# A minibinder for the MGS-like domain of carbamoyl phosphate synthase

The target was the MGS-like domain of the carbamoyl phosphate synthase large chain from *Fusobacterium nucleatum* subsp. *nucleatum*. The site comprised a strand, the loop after it and the neighbouring helices, toward the domain's C-terminal end.

Target sequence: IKIKDYGRVLFTIDDKNKEAALNLAKGFSDVGFSILTTEGTGIYFEEYGLKVKKVGKIDNSDYSVLDAIQNGDVDIVINTTTKGKSSEKDGFRIRRKATEYGVICFTSLDTANALLRVIESMSFRVQTL

Starting binder, a helical design of 87 residues: SEELIFEMIQILDEIVEVLEEPPEEVREDLLEIAKVLAGINDKEALEELSKELKEAKKIVEKEGEKAVKKALKKFKKKAKETKKELN

Structure prediction before any mutation:
Amino acid sequence: IKIKDYGRVLFTIDDKNKEAALNLAKGFSDVGFSILTTEGTGIYFEEYGLKVKKVGKIDNSDYSVLDAIQNGDVDIVINTTTKGKSSEKDGFRIRRKATEYGVICFTSLDTANALLRVIESMSFRVQTL
Amino acid sequence: SEELIFEMIQILDEIVEVLEEPPEEVREDLLEIAKVLAGINDKEALEELSKELKEAKKIVEKEGEKAVKKALKKFKKKAKETKKELN
């Protein structure tokens, strides 16, 4: 699976991880990704000045996270959940859909950060040629 | 080659997923592994590393959380040795 420099990355992040996710999202934006979010994540990101496009909640919107995955509108999904919360059920559905449609899905901000570092390294090499 | 590196980072995510909150040492190892992999341009070397990482994942699937730290340290060492040999 190849990731385009101008791809779309969707963040759907539990409350305890939103601060760390914001820093990661800024990094993806800096290398040229468009940032998509669920509503709560997007409100948080916008409060700190990051431009995002919001998608709707699963089962309660015309265009949800699952629709974005199914339609090929996102290249990467970054989803963190808190064990024992209702968001864990949504996380399972998101990961299953991503696998079904071949969309890269991360459940850890640390590994998503590692991916960002690789992308930054490759963008730098292209830029300096 | 980029595709192989991204696939390996996704496998690393699957390995770390068994941990609710990775210790600082694991976090540091993930970043170092990613940097080492990004510096390897040899497709055959990346394919070999990918096979080793898939084997590490199987061990973590069988042994659980207790195997993660050791698996990542072992893979980090192998990746560094592979990169050094290519120079």

All structures and binding effects here were model predictions, and experiments might show something different. Each trial was compared with the baseline, the best design up to that point.

## The binder's first two helices

Trial 1 combined E3L and Q10M in helix 1 with L30F in helix 2, and the interface was plausibly less stable afterwards. Neither the starting design nor this variant docked convincingly, so there were no reliable contacts to explain the decline. The start remained the baseline.

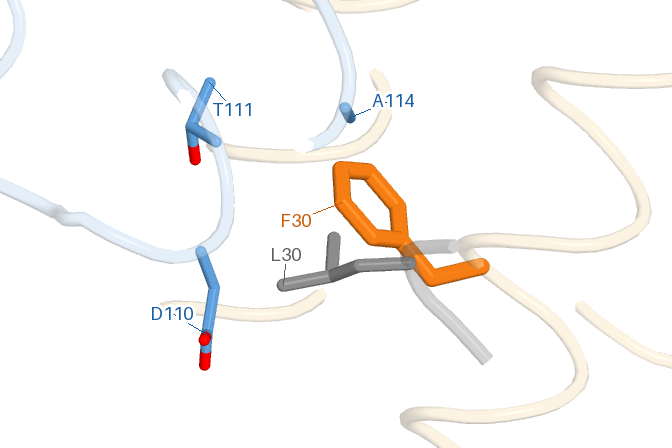
L30F beside target D110, T111 and A114, with the old side chain gray, the new one orange and the target's residues blue. In every panel, a dashed line is a polar contact in that particular model; the text goes by what most predictions agree on, which may be fewer bonds.

Trial 2 made I9L and L31S, which the model suggested left affinity higher than before. The binder now had a defined pose, with L9 in helix 1 resting against target F106, A114 and L115, while S31 in helix 2 made no lasting contact. Leucine branches farther from the backbone than isoleucine and may have fitted this hydrophobic patch better, though the pair was not separated. Both replacements entered the baseline.

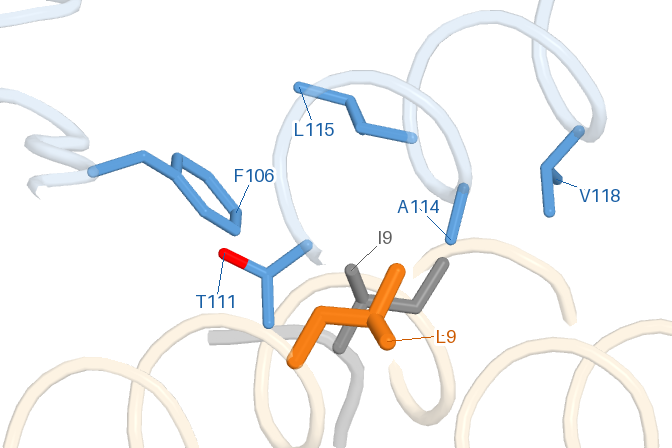
I9L among target F106, T111, A114, L115 and V118.

In trial 3, with L9K, the binder's predicted hold on the target was much weaker. The packing against target F106, A114 and L115 went, along with any credible pose. Burying a charge among nonpolar side chains is costly, which probably explained the collapse. L9 stayed.

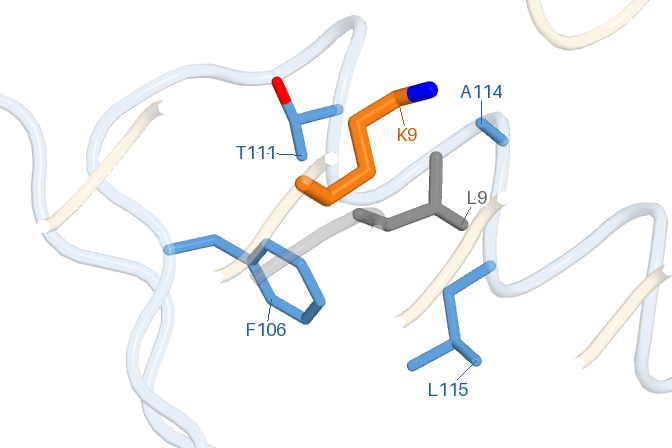
L9K with target F106, T111, A114 and L115.

## The connecting loop and the target's strand

Trial 4 introduced P22V, and the interface was plausibly more stable. In the loop between helices 1 and 2, proline had made no consistent contact, whereas valine leaned on target D110. Binder F6 also gained target I104, while binder E20 left target K83. The new packing or a less constrained backbone may have helped the binder settle, and V22 was carried forward.

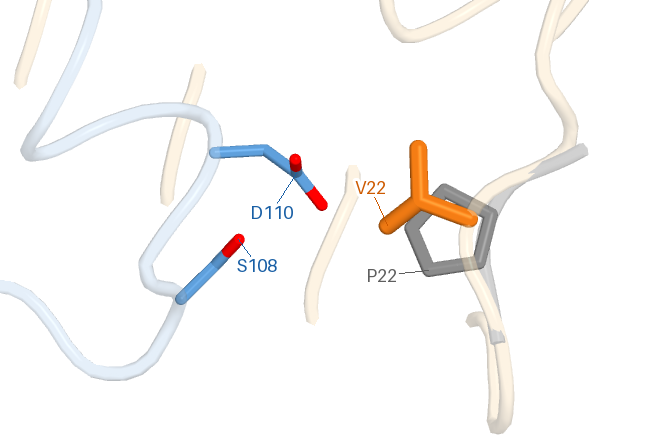
P22V near target S108 and D110, with the old binder laid onto the new pose.

Trial 5 brought Q10Y, E17T and R27N together, and modelled affinity fell. Binder Q10 had hydrogen-bonded to the backbone of target C105, while Y10 packed against I104 instead. Binder E17 had formed a salt bridge with target R95, while T17 touched R96 and hydrogen-bonded to T99. In helix 2, R27 had packed and paired charges with target D110, while N27 hydrogen-bonded to T107.

Losing the salt bridges was a likely cost, but the pose also changed, and no single replacement could be blamed. None was kept.

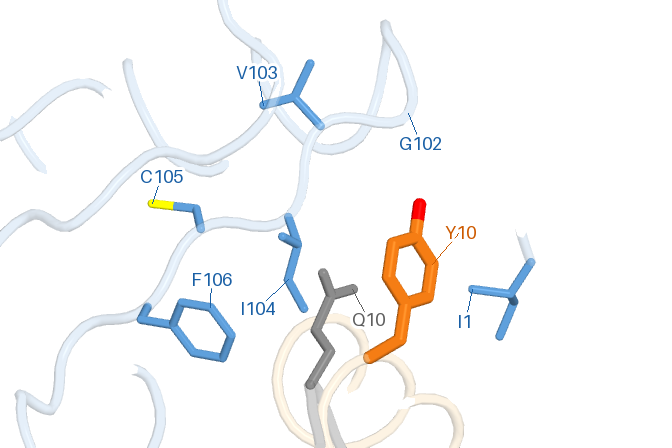
Q10Y with target I1, G102, V103, I104, C105 and F106.

## Along helix 1

With F6M in trial 6, the binder's computed hold was weaker. Phenylalanine had spanned target I104, L115, I119 and M122, and methionine reached only I104 and L115. Binder V22 also lost target D110, although binder E20 regained K83. A flexible chain was perhaps a poor substitute for a rigid ring on this broad nonpolar surface, and the baseline kept F6.

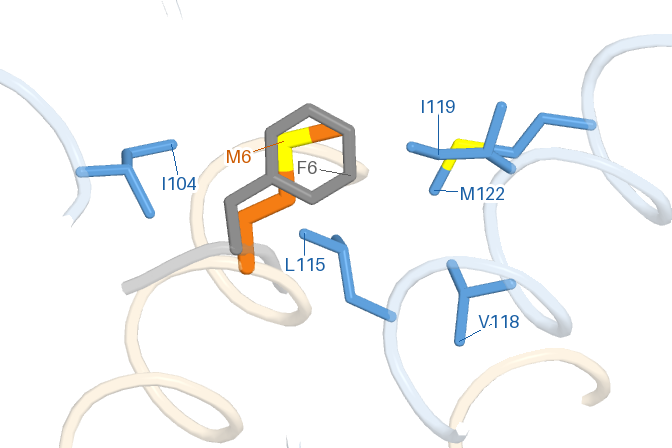
F6M against target I104, L115, V118, I119 and M122.

Trial 7 tested Q10M alone, and the interface was plausibly about as stable as before. The hydrogen bond to the backbone of target C105 gave way to packing against I1, I104 and F106. The strand offered both a polar backbone and greasy side chains, so the exchange may have been roughly even. The baseline did not change.

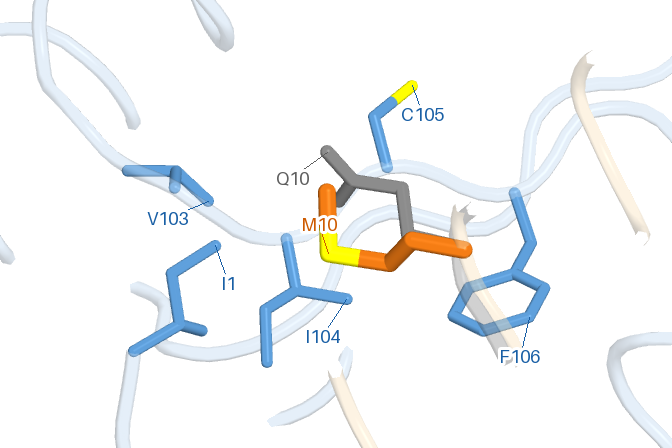
Q10M beside target I1, V103, I104, C105 and F106.

Trial 8, M8P, left predicted affinity far lower. Binder M8 had no regular contact with the target, and P8 met F106 and T111 in a different pose. Proline lacks the amide hydrogen that a helix needs, so it probably distorted helix 1 and displaced its binding face. It was discarded despite the new contacts.

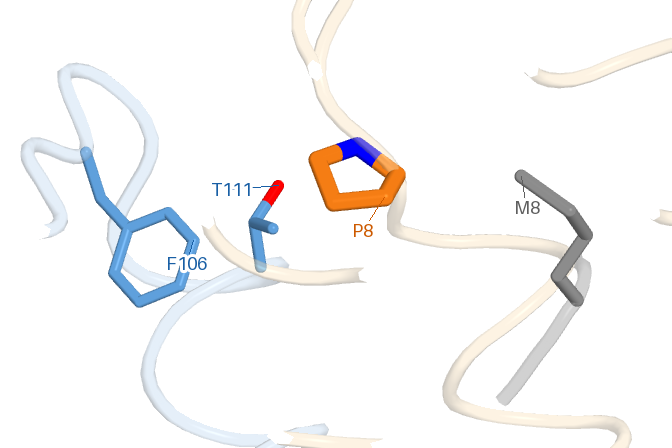
M8P with target F106 and T111, the old binder laid onto the new pose.

In the L12A variant of trial 9, the modelled hold was essentially unchanged. Leucine had only grazed target T111, and alanine did the same, so the extra bulk apparently contributed little to the interface. The baseline retained L12.

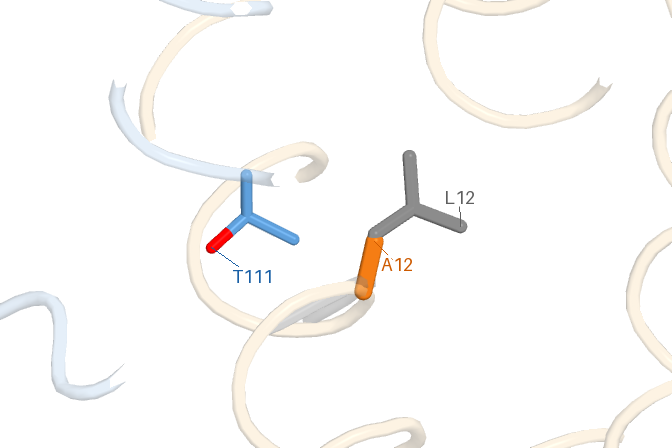
L12A next to target T111.

Trial 10 combined D13S, E17K and E20M, after which the interface was plausibly far less stable. Binder D13 had packed against target F106, T107 and T111, hydrogen-bonding to the backbone of T107 and S108 and to the side chains of T107 and T111. Binder E17 had paired with target R95, while E20, in the loop, had no persistent partner.

The variant could not be placed reliably. Serine was probably too short to replace the carboxylate's network, and lysine would have brought a like charge toward R95, but the effects could not be separated. All three were dropped.

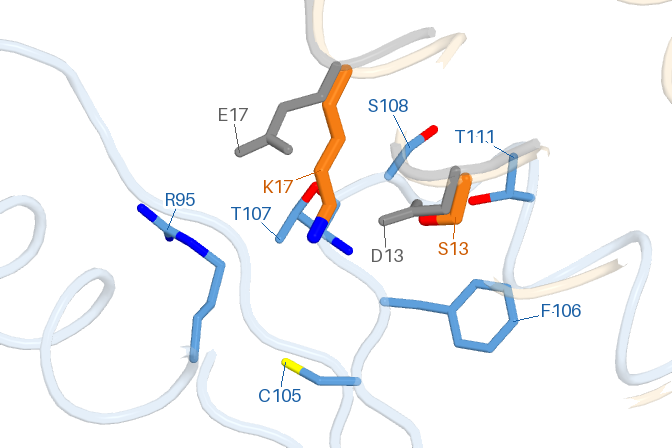
D13S and E17K with target R95, C105, F106, T107, S108 and T111, the variant laid onto the earlier design's pose.

## Helix 2 and the target's C-terminal helix

Trial 11 made I5M, E20D and A38H, and the model suggested a large loss of affinity. Binder M5 lay against target V118 as isoleucine had, and D20 gained a salt bridge with target K83. In helix 2, A38 had also rested on V118, whereas H38 packed and hydrogen-bonded with S121.

These contacts did not readily explain so large a fall. Histidine may have been too bulky where the helices approached closely, but it was never tested alone. The baseline stood.

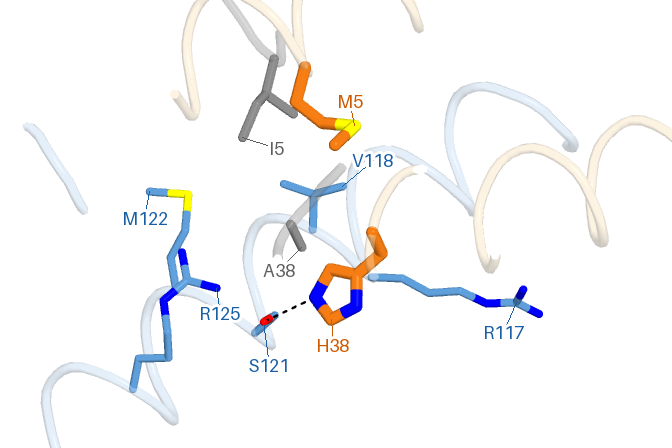
A38H and I5M with target R117, V118, S121, M122 and R125.

Trial 12, S31L, restored the starting residue, and the binder's predicted hold was stronger. Serine had stayed clear of the target, while leucine reached N113, A114 and R117, presumably adding nonpolar contact along their helix. L31 joined the baseline. This also suggested that I9L had driven the gain in trial 2.

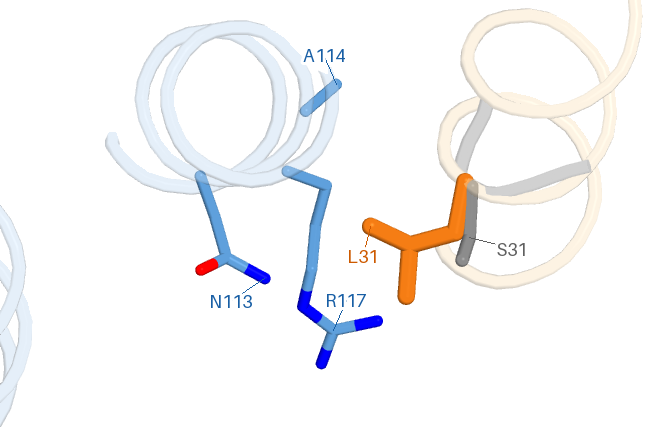
S31L against target N113, A114 and R117.

Trial 13 combined F6Y, Q10M and K35D, and the interface was plausibly more stable. Binder Y6 kept target I104 and L115 but gave up phenylalanine's contacts with I3, I119 and M122. M10 again traded the C105 backbone hydrogen bond for packing, here on I104 and F106. In helix 2, K35 had lacked a partner, whereas D35 packed against target R117 and formed a salt bridge with it. The backbone of binder A38 gained a hydrogen bond to target R125, and binder L31 lost A114.

Placing an acid beside R117 was an attractive explanation, since Q10M had been neutral on an earlier baseline, but K35D was not isolated. Y6 lost I119 and M122 much as M6 had, so either keeping a ring mattered or the other replacements compensated. All three were carried forward.

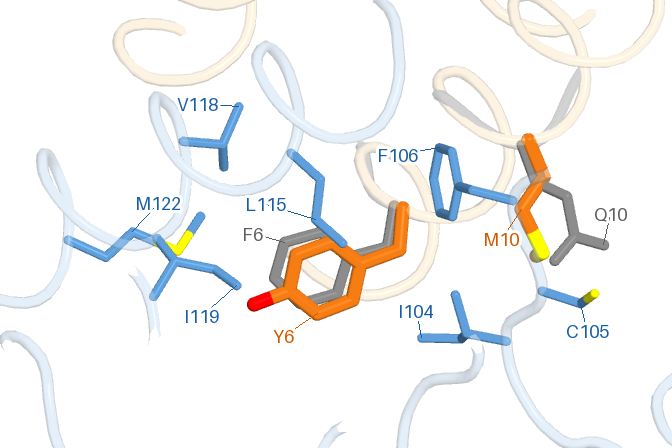
F6Y and Q10M with target I104, C105, F106, L115, V118, I119 and M122.

## Around target R125 and M122

Trial 14 introduced N41E, E47K and K73R, leaving modelled affinity about where it was. In the loop after helix 2, E41 formed a salt bridge with target R125, where asparagine had found no partner. Binder positions 47 and 73, in helices 3 and 4, stayed off the target throughout. Water may have screened the new charge pair enough to make it worth little. None was adopted.

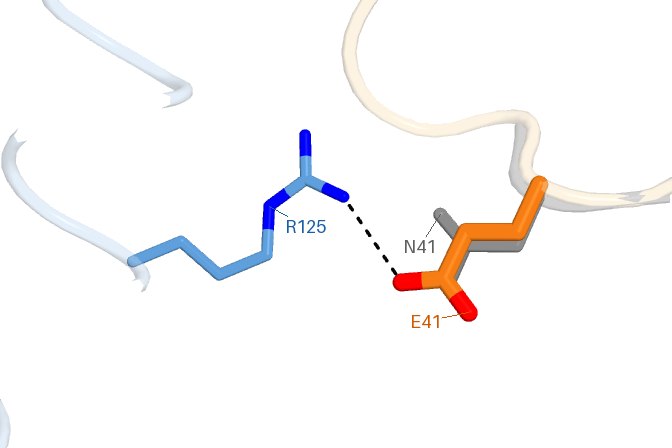
N41E beside target R125.

With E2A in trial 15, the computed hold was about the same. Both glutamate and alanine, at the start of helix 1, touched target M122, suggesting that this contact did not need the carboxylate. The baseline kept E2.

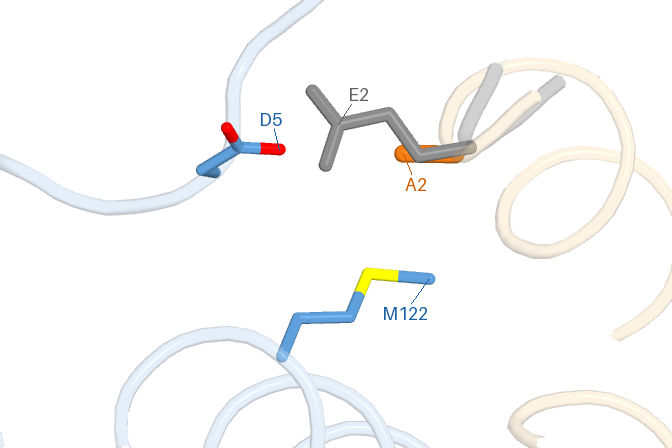
E2A near target D5 and M122.

Trial 16 joined E2A to E20P and K77N, and the interface was plausibly as stable as before. Binder A2 still met target M122, P20 lost glutamate's packing against target K83, and position 77 in helix 4 remained uninvolved. The K83 contact seemed dispensable, and this loop apparently tolerated proline. The baseline was unchanged.

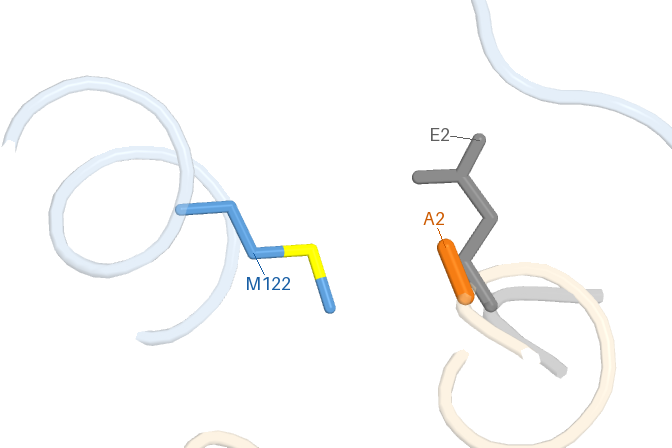
E2A with target M122.

## What the target wants from a binder

The best design came from trial 13 and differed from the start by I9L, P22V, F6Y, Q10M and K35D. It had a confidently modelled interface and was predicted to bind far better than the start.

Final binder: SEELIYEMLMILDEIVEVLEEVPEEVREDLLEIADVLAGINDKEALEELSKELKEAKKIVEKEGEKAVKKALKKFKKKAKETKKELN

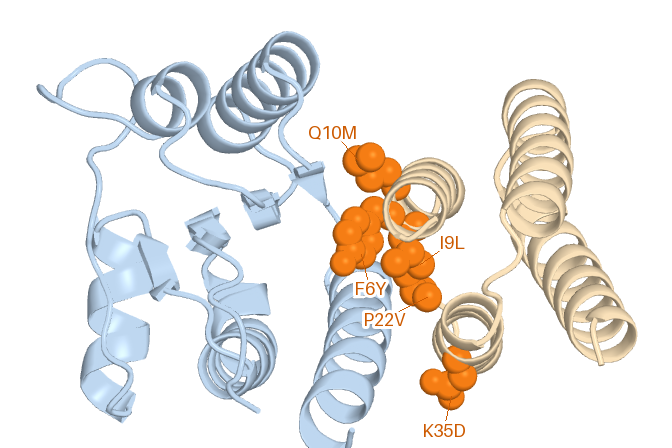
The whole final complex, with the target pale blue, the binder pale orange and side chains that differ from the start as orange spheres.

The predictions favored a nonpolar face on helix 1 covering target I104, F106, A114, L115 and V118. Binder L9 sat at its centre, flanked by I5 and an aromatic residue at position 6, while position 10 accepted glutamine or methionine. Single replacements also supported valine at 22 against target D110 and leucine at 31 along the target's helix.

Around that core, the favored design placed binder D13 at target T107, S108 and T111, and paired binder E17, R27 and D35 with target R95, D110 and R117, respectively. A small residue at 38 lay against target V118. The evidence for these choices came only from combined replacements.

The predictions argued against lysine at 9, methionine at 6, proline within helix 1, and removing the polar anchors together. Replacements at binder positions 2, 12 and 41 made little difference, and an added salt bridge did not by itself ensure better predicted binding.